# Editing a minibinder against bacterial thioredoxin

The target was a bacterial thioredoxin, a small redox protein: MSAEESAVKAVDGGSFAAAVIERSAQLPVLVDFWAEWCGPCKAVAPVLEELAARHAGKLEVVKLDVDASRDCAVEHAITGIPTVILFKDGQPVARETGALPLEQYAALVQPHLS

The starting binder had 76 residues: RRPVLQDGEATVYLDDDGDTVIVLDEPNVSIFLRIPRDGKNDELQLRLVREQFPDHYPVFKRLFDRARRLQRELNQ

The site lay beside the target's active-site Trp37 and Cys38. The binder's fourth strand ran along the target loop from Ile78 to Ile81, and its first helix lay against Ala77 and Thr79 of the target. To one side, charged binder residues met the target's Asp67, Arg70 and Asp71.

The structures and all effects on binding came from a prediction model, so they are plausible guesses rather than measurements. Each design was made by editing the best binder so far, called the parent, and was compared with it.

## The central strands and their flanks

The first design changed Val23 to Ile and Lys40 to Arg, and its affinity was estimated to be close to the parent's. In the binder's third strand, Ile23 rested on the target's Trp37 just as valine had. Arg40, in a loop, lost the salt bridge that lysine had made with the target's Asp71, suggesting that this pairing was dispensable. The parent was retained.

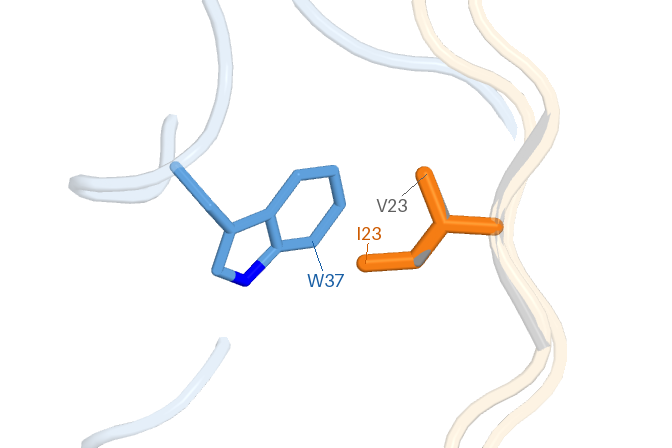
Val23 to Ile beside the target's Trp37, with the old side chain gray, the new one orange and target residues blue. Only one of the repeated predictions is pictured each time, with dashes for its possible hydrogen bonds; some don't hold up in repeat predictions, and the text doesn't count them.

Given Val29 to Leu and Phe32 to Asp, both in the fourth strand, the model expected greatly diminished binding. Phe32 had nestled among the target's Trp37, Val66, Ile78, Thr79 and Ile81. Aspartate kept only Trp37 of that packing and brought a negative charge near the target's Asp67. Leu29 merely grazed the target's Gly80, Ile81 and Gly98, where valine had sat snugly. A charge in a greasy pocket was a likely cost, though either edit could have contributed.

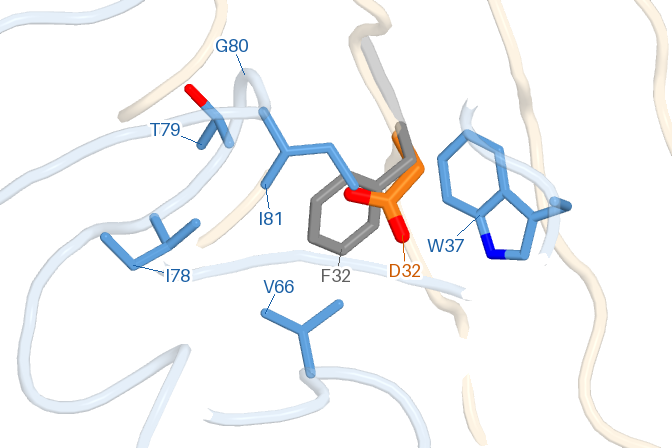
Phe32 to Asp among the target's Trp37, Val66, Ile78, Thr79, Gly80 and Ile81.

Changing Glu26 to Trp and Gln52 to Val was predicted to decrease affinity sharply. From the first helix, Gln52 had hydrogen-bonded to the backbone of the target's Ala77. Valine still touched the target's Thr79 but had no polar group to make that bond. Position 26, in the third strand, only brushed the target's Pro40 before and after, so the larger ring brought no new packing.

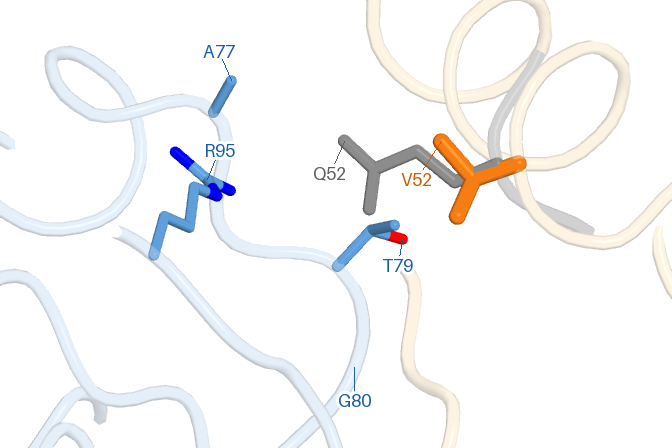
Gln52 to Val near the target's Ala77, Thr79, Gly80 and Arg95.

For Asp17 to Asn, Leu48 to Val and Phe53 to Tyr, the model expected binding to hold. Neutral Asn17 gave up a loop's salt bridge to the target's Arg70, and the binder's Asp15 lost its bridge too. Val48, in the first helix, touched the target's Thr79 as well as Ala77, while Tyr53 lay on the target's Thr79 and Gly80 as phenylalanine had. These edits were not kept.

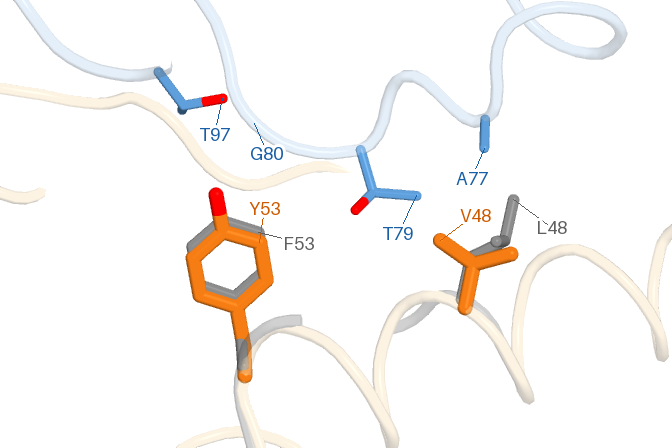
Phe53 to Tyr and Leu48 to Val near the target's Ala77, Thr79, Gly80 and Thr97.

## In and around the binder's sheet

With Thr20 to Ile and Ile35 to Met, affinity was estimated to be higher than the parent's. Neither strand position made steady contact with the target before or after, and the binder's Lys40 lost its bridge to the target's Asp71. The contacts did not explain the gain, though better packing within the binder was one possibility. This design became the parent.

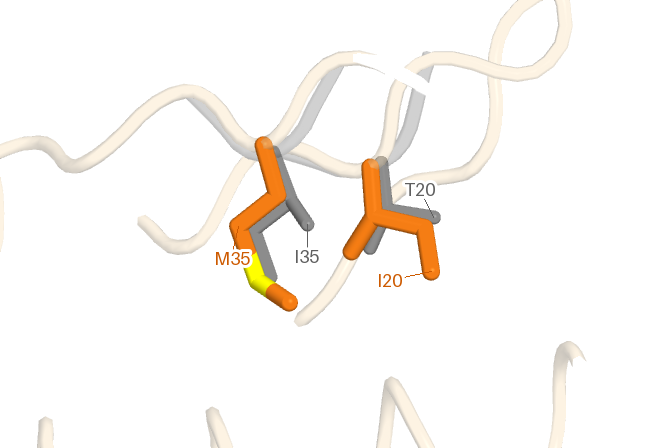
Thr20 to Ile and Ile35 to Met, with no target residue near enough to draw.

Given Ile31 to Ser and Leu44 to Met, the model expected diminished binding. Both positions stayed at the fringe, 31 near the target's Thr79 and Gly80, and 44, in the first helix, near its Val74. Yet the binder's Val29 came off the target's Ile81, and its Ser30 came off Cys38. Isoleucine favors strands and may have braced this one from behind.

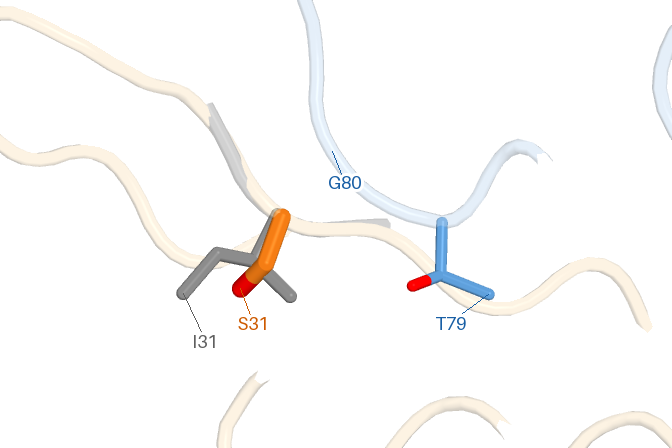
Ile31 to Ser beside the target's Thr79 and Gly80.

The edits Asp15 to Ser and Glu26 to Trp were predicted to decrease affinity. Serine, in the second strand, lost aspartate's salt bridge with the target's Arg70, and Trp26 again only skimmed the target's Pro40. That bridge had vanished earlier without an evident net cost, so it was not safe to blame its loss alone.

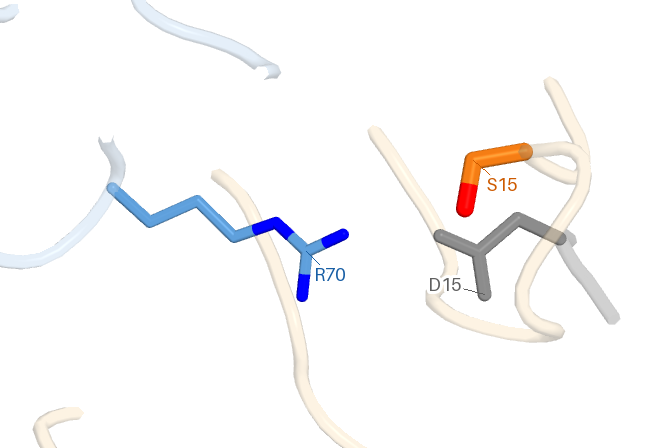
Asp15 to Ser near the target's Arg70.

For Arg1 to Lys and Glu26 to Tyr, the model expected binding to fall. In this parent, the terminal Arg1 lay on the target's Trp37 and formed a salt bridge with its Asp67. Lysine lost the bridge and most of the packing, perhaps because arginine's flat guanidinium group reaches farther and suits an aromatic face. Tyr26 hardly met the target's Pro40, but its share of the decline could not be separated.

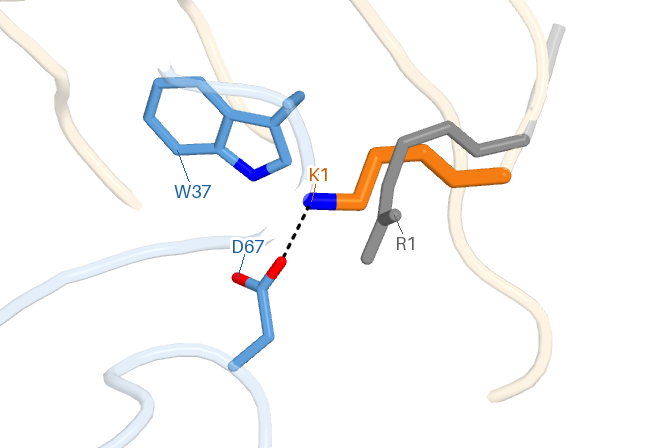
Arg1 to Lys beside the target's Trp37 and Asp67.

The design with Asp19 to Lys, Val29 to Ile and Val49 to His had a lower estimated affinity than the parent. In the third strand, Lys19 replaced a salt bridge to the target's Arg70 with a presumably repulsive positive charge. Ile29 kept the target's Gly80 but traded Ile81 and Gly98 for Thr97. His49, in the first helix, still rested on the target's Thr79.

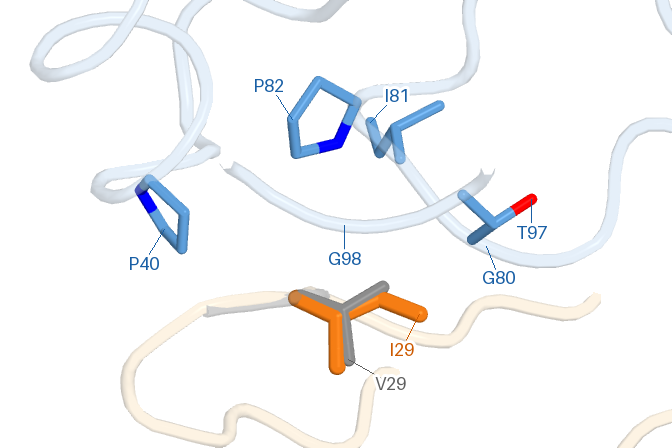
Val29 to Ile near the target's Pro40, Gly80, Ile81, Pro82, Thr97 and Gly98.

Given Glu26 to Asp and Ser30 to Phe, the model expected much weaker binding. Phe30 kept serine's backbone hydrogen bond to the target's Ile81 and its contacts with Trp37 and Cys38, and also reached Pro40. However, the binder's Phe32 lost a hydrogen bond to the target's Thr79, and the bulky new ring may have crowded the strand. Asp26 remained marginal to the interface, although every design that replaced Glu26 had been predicted to bind less well.

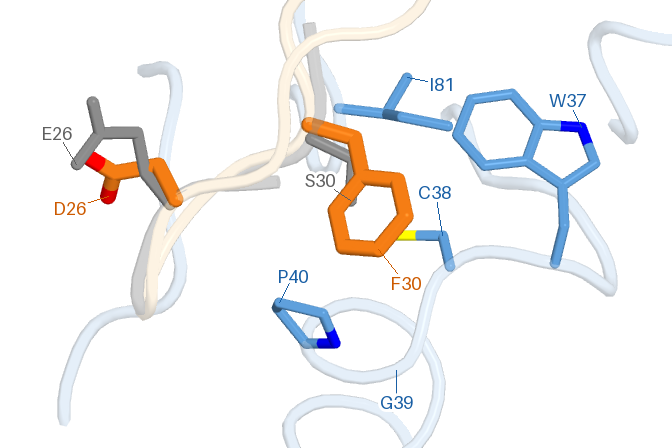
Ser30 to Phe and Glu26 to Asp near the target's Trp37, Cys38, Gly39, Pro40 and Ile81.

## The loops at either end of the fourth strand

Changing Asp17 to Ser and Asn28 to Gln was predicted to leave affinity about the same. Ser17 replaced the salt bridge to the target's Arg70 with a hydrogen bond. Gln28 preserved the loop's bond to the target's Ala99, which joined backbone to backbone and needed no particular side-chain group. The parent stayed.

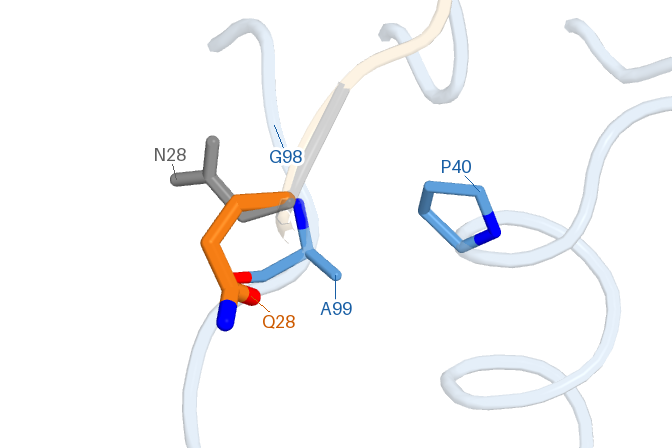
Asn28 to Gln near the target's Pro40, Gly98 and Ala99.

For Pro36 to Tyr and Gln45 to Asn, the model expected binding to rise. The loop proline had made no lasting contact. Tyrosine lay against the target's Arg70 and Val74 and hydrogen-bonded to both the side chain and backbone of its Asp71, a ring with a polar tip suiting this mixed surface. Position 45, in the first helix, still only grazed the target's Val74, so tyrosine was the likelier contributor, though it was not tested alone. The binder's Asp17 lost its bridge to the target's Arg70. This design became the parent.

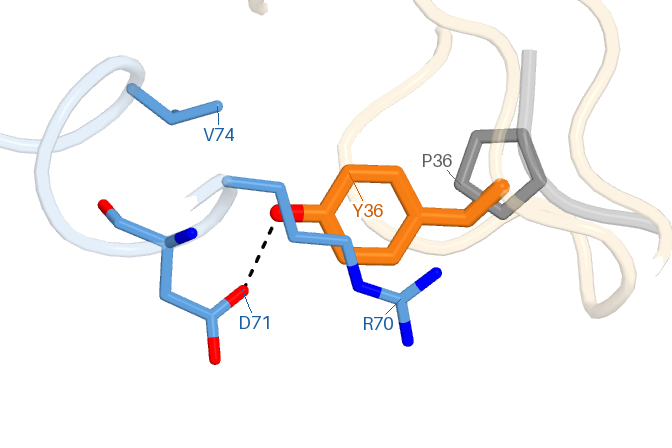
Pro36 to Tyr beside the target's Arg70, Asp71 and Val74.

With Asn28 to Tyr and Ile31 to Asn, affinity was estimated to be far below the parent's. Tyr28 kept the backbone bond to the target's Ala99, and position 31 remained peripheral. Farther along, the binder's Tyr36 lost its packing on the target's Arg70 and Val74. As with serine earlier, a polar residue at 31 may have unsettled the strand.

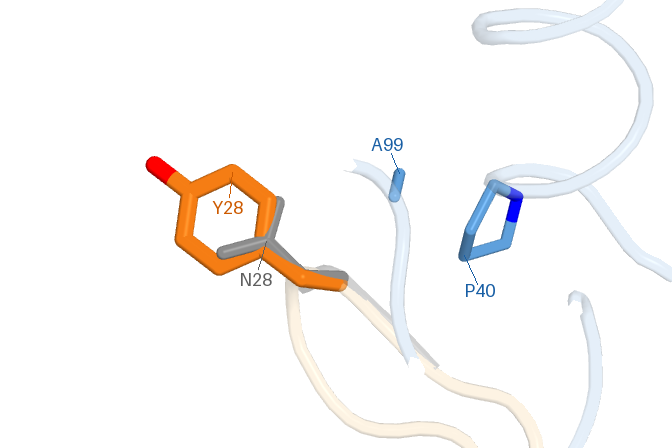
Asn28 to Tyr near the target's Pro40 and Ala99.

Given Val29 to Tyr and Asn41 to Val, the model expected reduced binding. Val41, in a loop, gained packing on the target's Val74, but Tyr29 lost valine's close fit against the target's Gly80 and Ile81. The binder's Tyr36 also lost its hydrogen bonds to the target's Asp71. Leucine, isoleucine and tyrosine had all displaced valine's contacts, suggesting little spare room at 29.

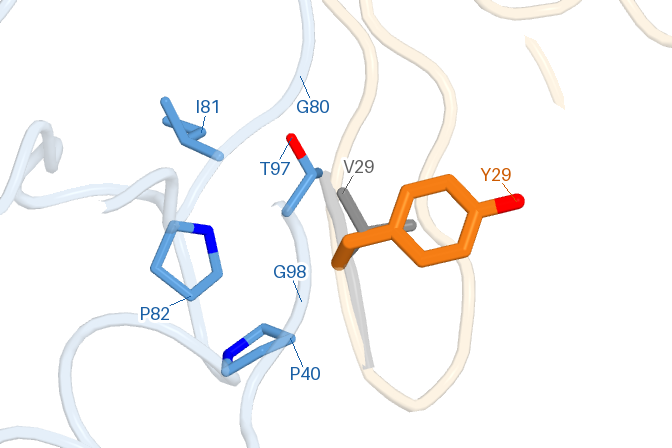
Val29 to Tyr near the target's Pro40, Gly80, Ile81, Pro82, Thr97 and Gly98.

## The first helix and the supporting strands

Together, Arg34 to Ser, Asn41 to Met and Leu48 to Met were predicted to decrease affinity. Ser34, in the fourth strand, lost arginine's salt bridge to the target's Asp67 and its packing on Arg70. Met41 settled on the target's Val74, while the binder's Tyr36 left that residue and Asp71. Met48 kept leucine's contacts with the target's Ala77 and Thr79, so the losses around 34 and 36 were the likelier explanation.

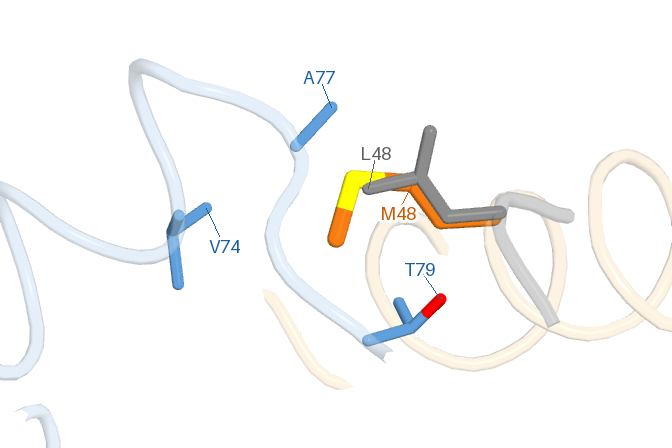
Leu48 to Met near the target's Val74, Ala77 and Thr79.

For Leu48 to Val and Phe53 to Tyr, now without the edit at 17, the model again expected binding to hold. Val48 still met the target's Ala77 and Thr79, and Tyr53 still covered its Thr79 and Gly80. This patch apparently accepted a smaller aliphatic group and an added hydroxyl. Neither edit was kept.

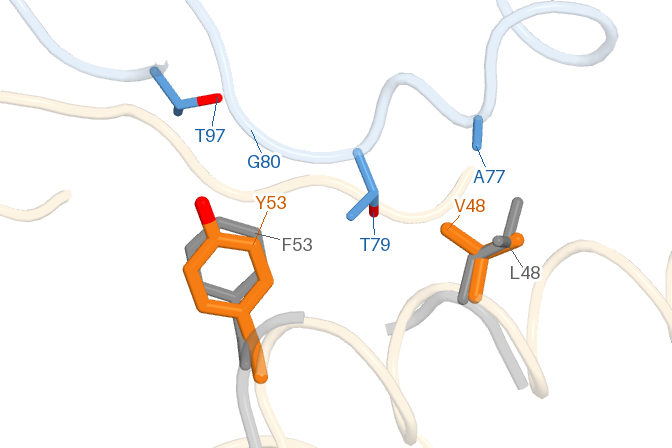
Phe53 to Tyr and Leu48 to Val beside the target's Ala77, Thr79, Gly80 and Thr97.

The design with Asn28 to Leu and Leu48 to Phe had a far lower estimated affinity than the parent. The model could not place it on the target with confidence, so no new contacts could be read. A rigid ring may have been too large where Leu48 had met the target's Ala77 and Thr79, or the loop beside the target's Ala99 may have needed a polar amide at 28.

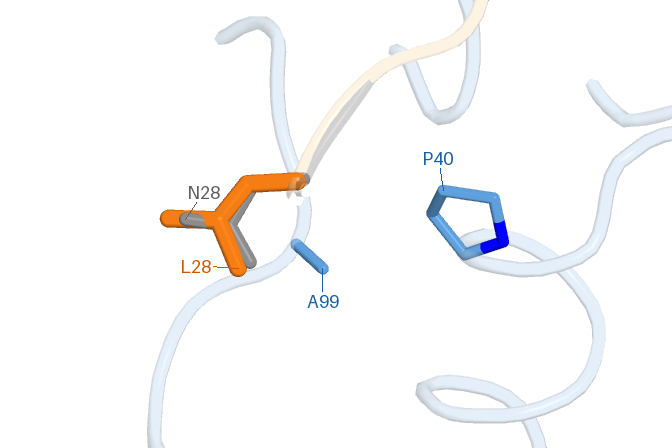
Asn28 to Leu near the target's Pro40 and Ala99.

Given Thr11 to Ile, Val12 to Ala and Arg68 to Lys, the model expected improved binding. Positions 11 and 12 lay in the second strand and 68 in the second helix, and none held steady contact with the target before or after. The contacts offered no explanation, and any benefit presumably came through the binder's own fold. This design became the parent.

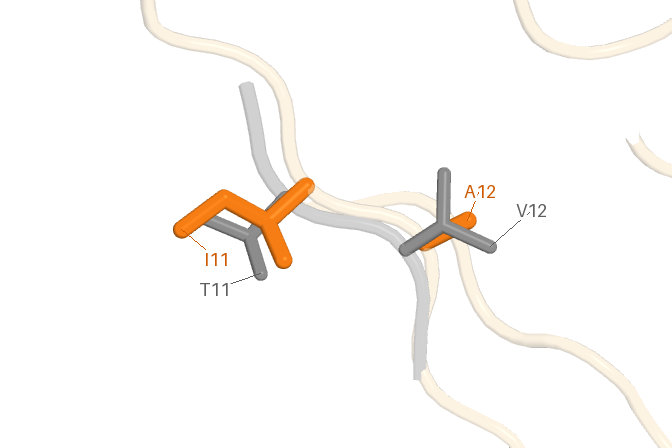
Thr11 to Ile and Val12 to Ala, with no target residue within drawing range.

Changing Phe32 to Tyr and Asn41 to Trp was predicted to leave affinity essentially unaltered. Tyr32 kept phenylalanine's packing partners and added a hydrogen bond to the backbone of the target's Ile78. Trp41 rested on the target's Val74, as asparagine did in this parent. The pocket apparently accepted either ring at 32, and the parent was retained.

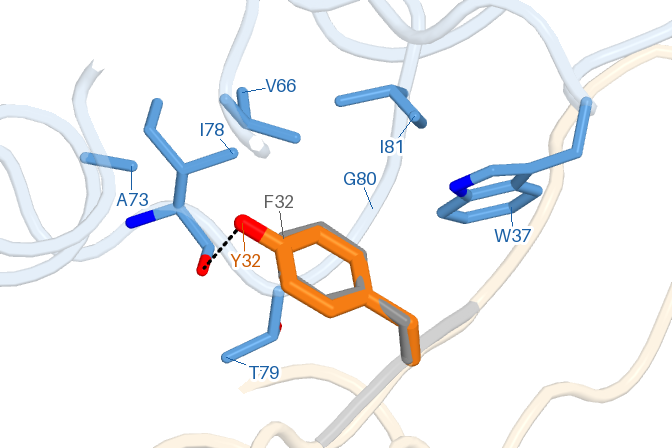
Phe32 to Tyr among the target's Trp37, Val66, Ala73, Ile78, Thr79, Gly80 and Ile81.

## What this thioredoxin wanted from a binder

The best design carried Thr11 to Ile, Val12 to Ala, Thr20 to Ile, Ile35 to Met, Pro36 to Tyr, Gln45 to Asn and Arg68 to Lys. It had a confidently modelled interface and was predicted to bind far better than the start.

Its sequence was: RRPVLQDGEAIAYLDDDGDIVIVLDEPNVSIFLRMYRDGKNDELNLRLVREQFPDHYPVFKRLFDRAKRLQRELNQ

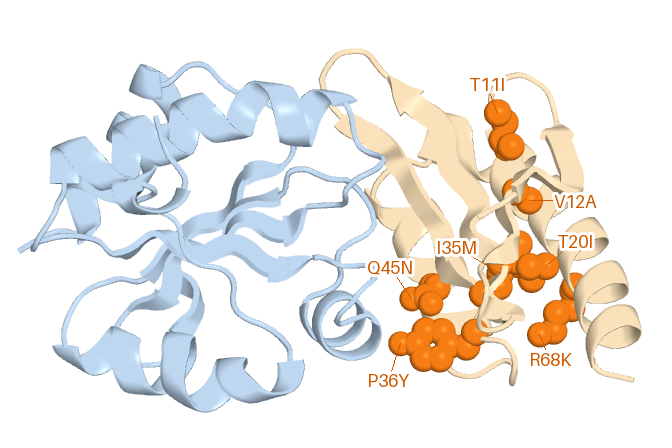
The final complex, with the target pale blue, the binder pale orange and side chains that differ from the start as orange spheres.

The predictions favored a binder strand paired by backbone hydrogen bonds with the target's Thr79 and Ile81. Along it, they favored compact valine at 29, small serine at 30, a hydrophobic residue at 31 and an aromatic ring at 32, filling the pocket beside the target's Trp37. Binder position 28 accepted either amide side chain.

At the target's charged patch, they favored the binder's Arg1 and Arg34 toward Asp67, its Asp19 toward Arg70, and its Tyr36 across Arg70, Asp71 and Val74. Over the target's Ala77 to Gly80, they favored leucine or valine at binder position 48, a hydrogen-bonding glutamine at 52 and an aromatic ring at 53. Positions away from the interface also mattered.

Because edits always came in groups, these preferences remained inferences. With that caution, the predictions argued against charge in the pocket at binder position 32, extra bulk at 29, 30 or 48, polar residues at 31, replacing Glu26, and a lysine at 19 facing the target's Arg70.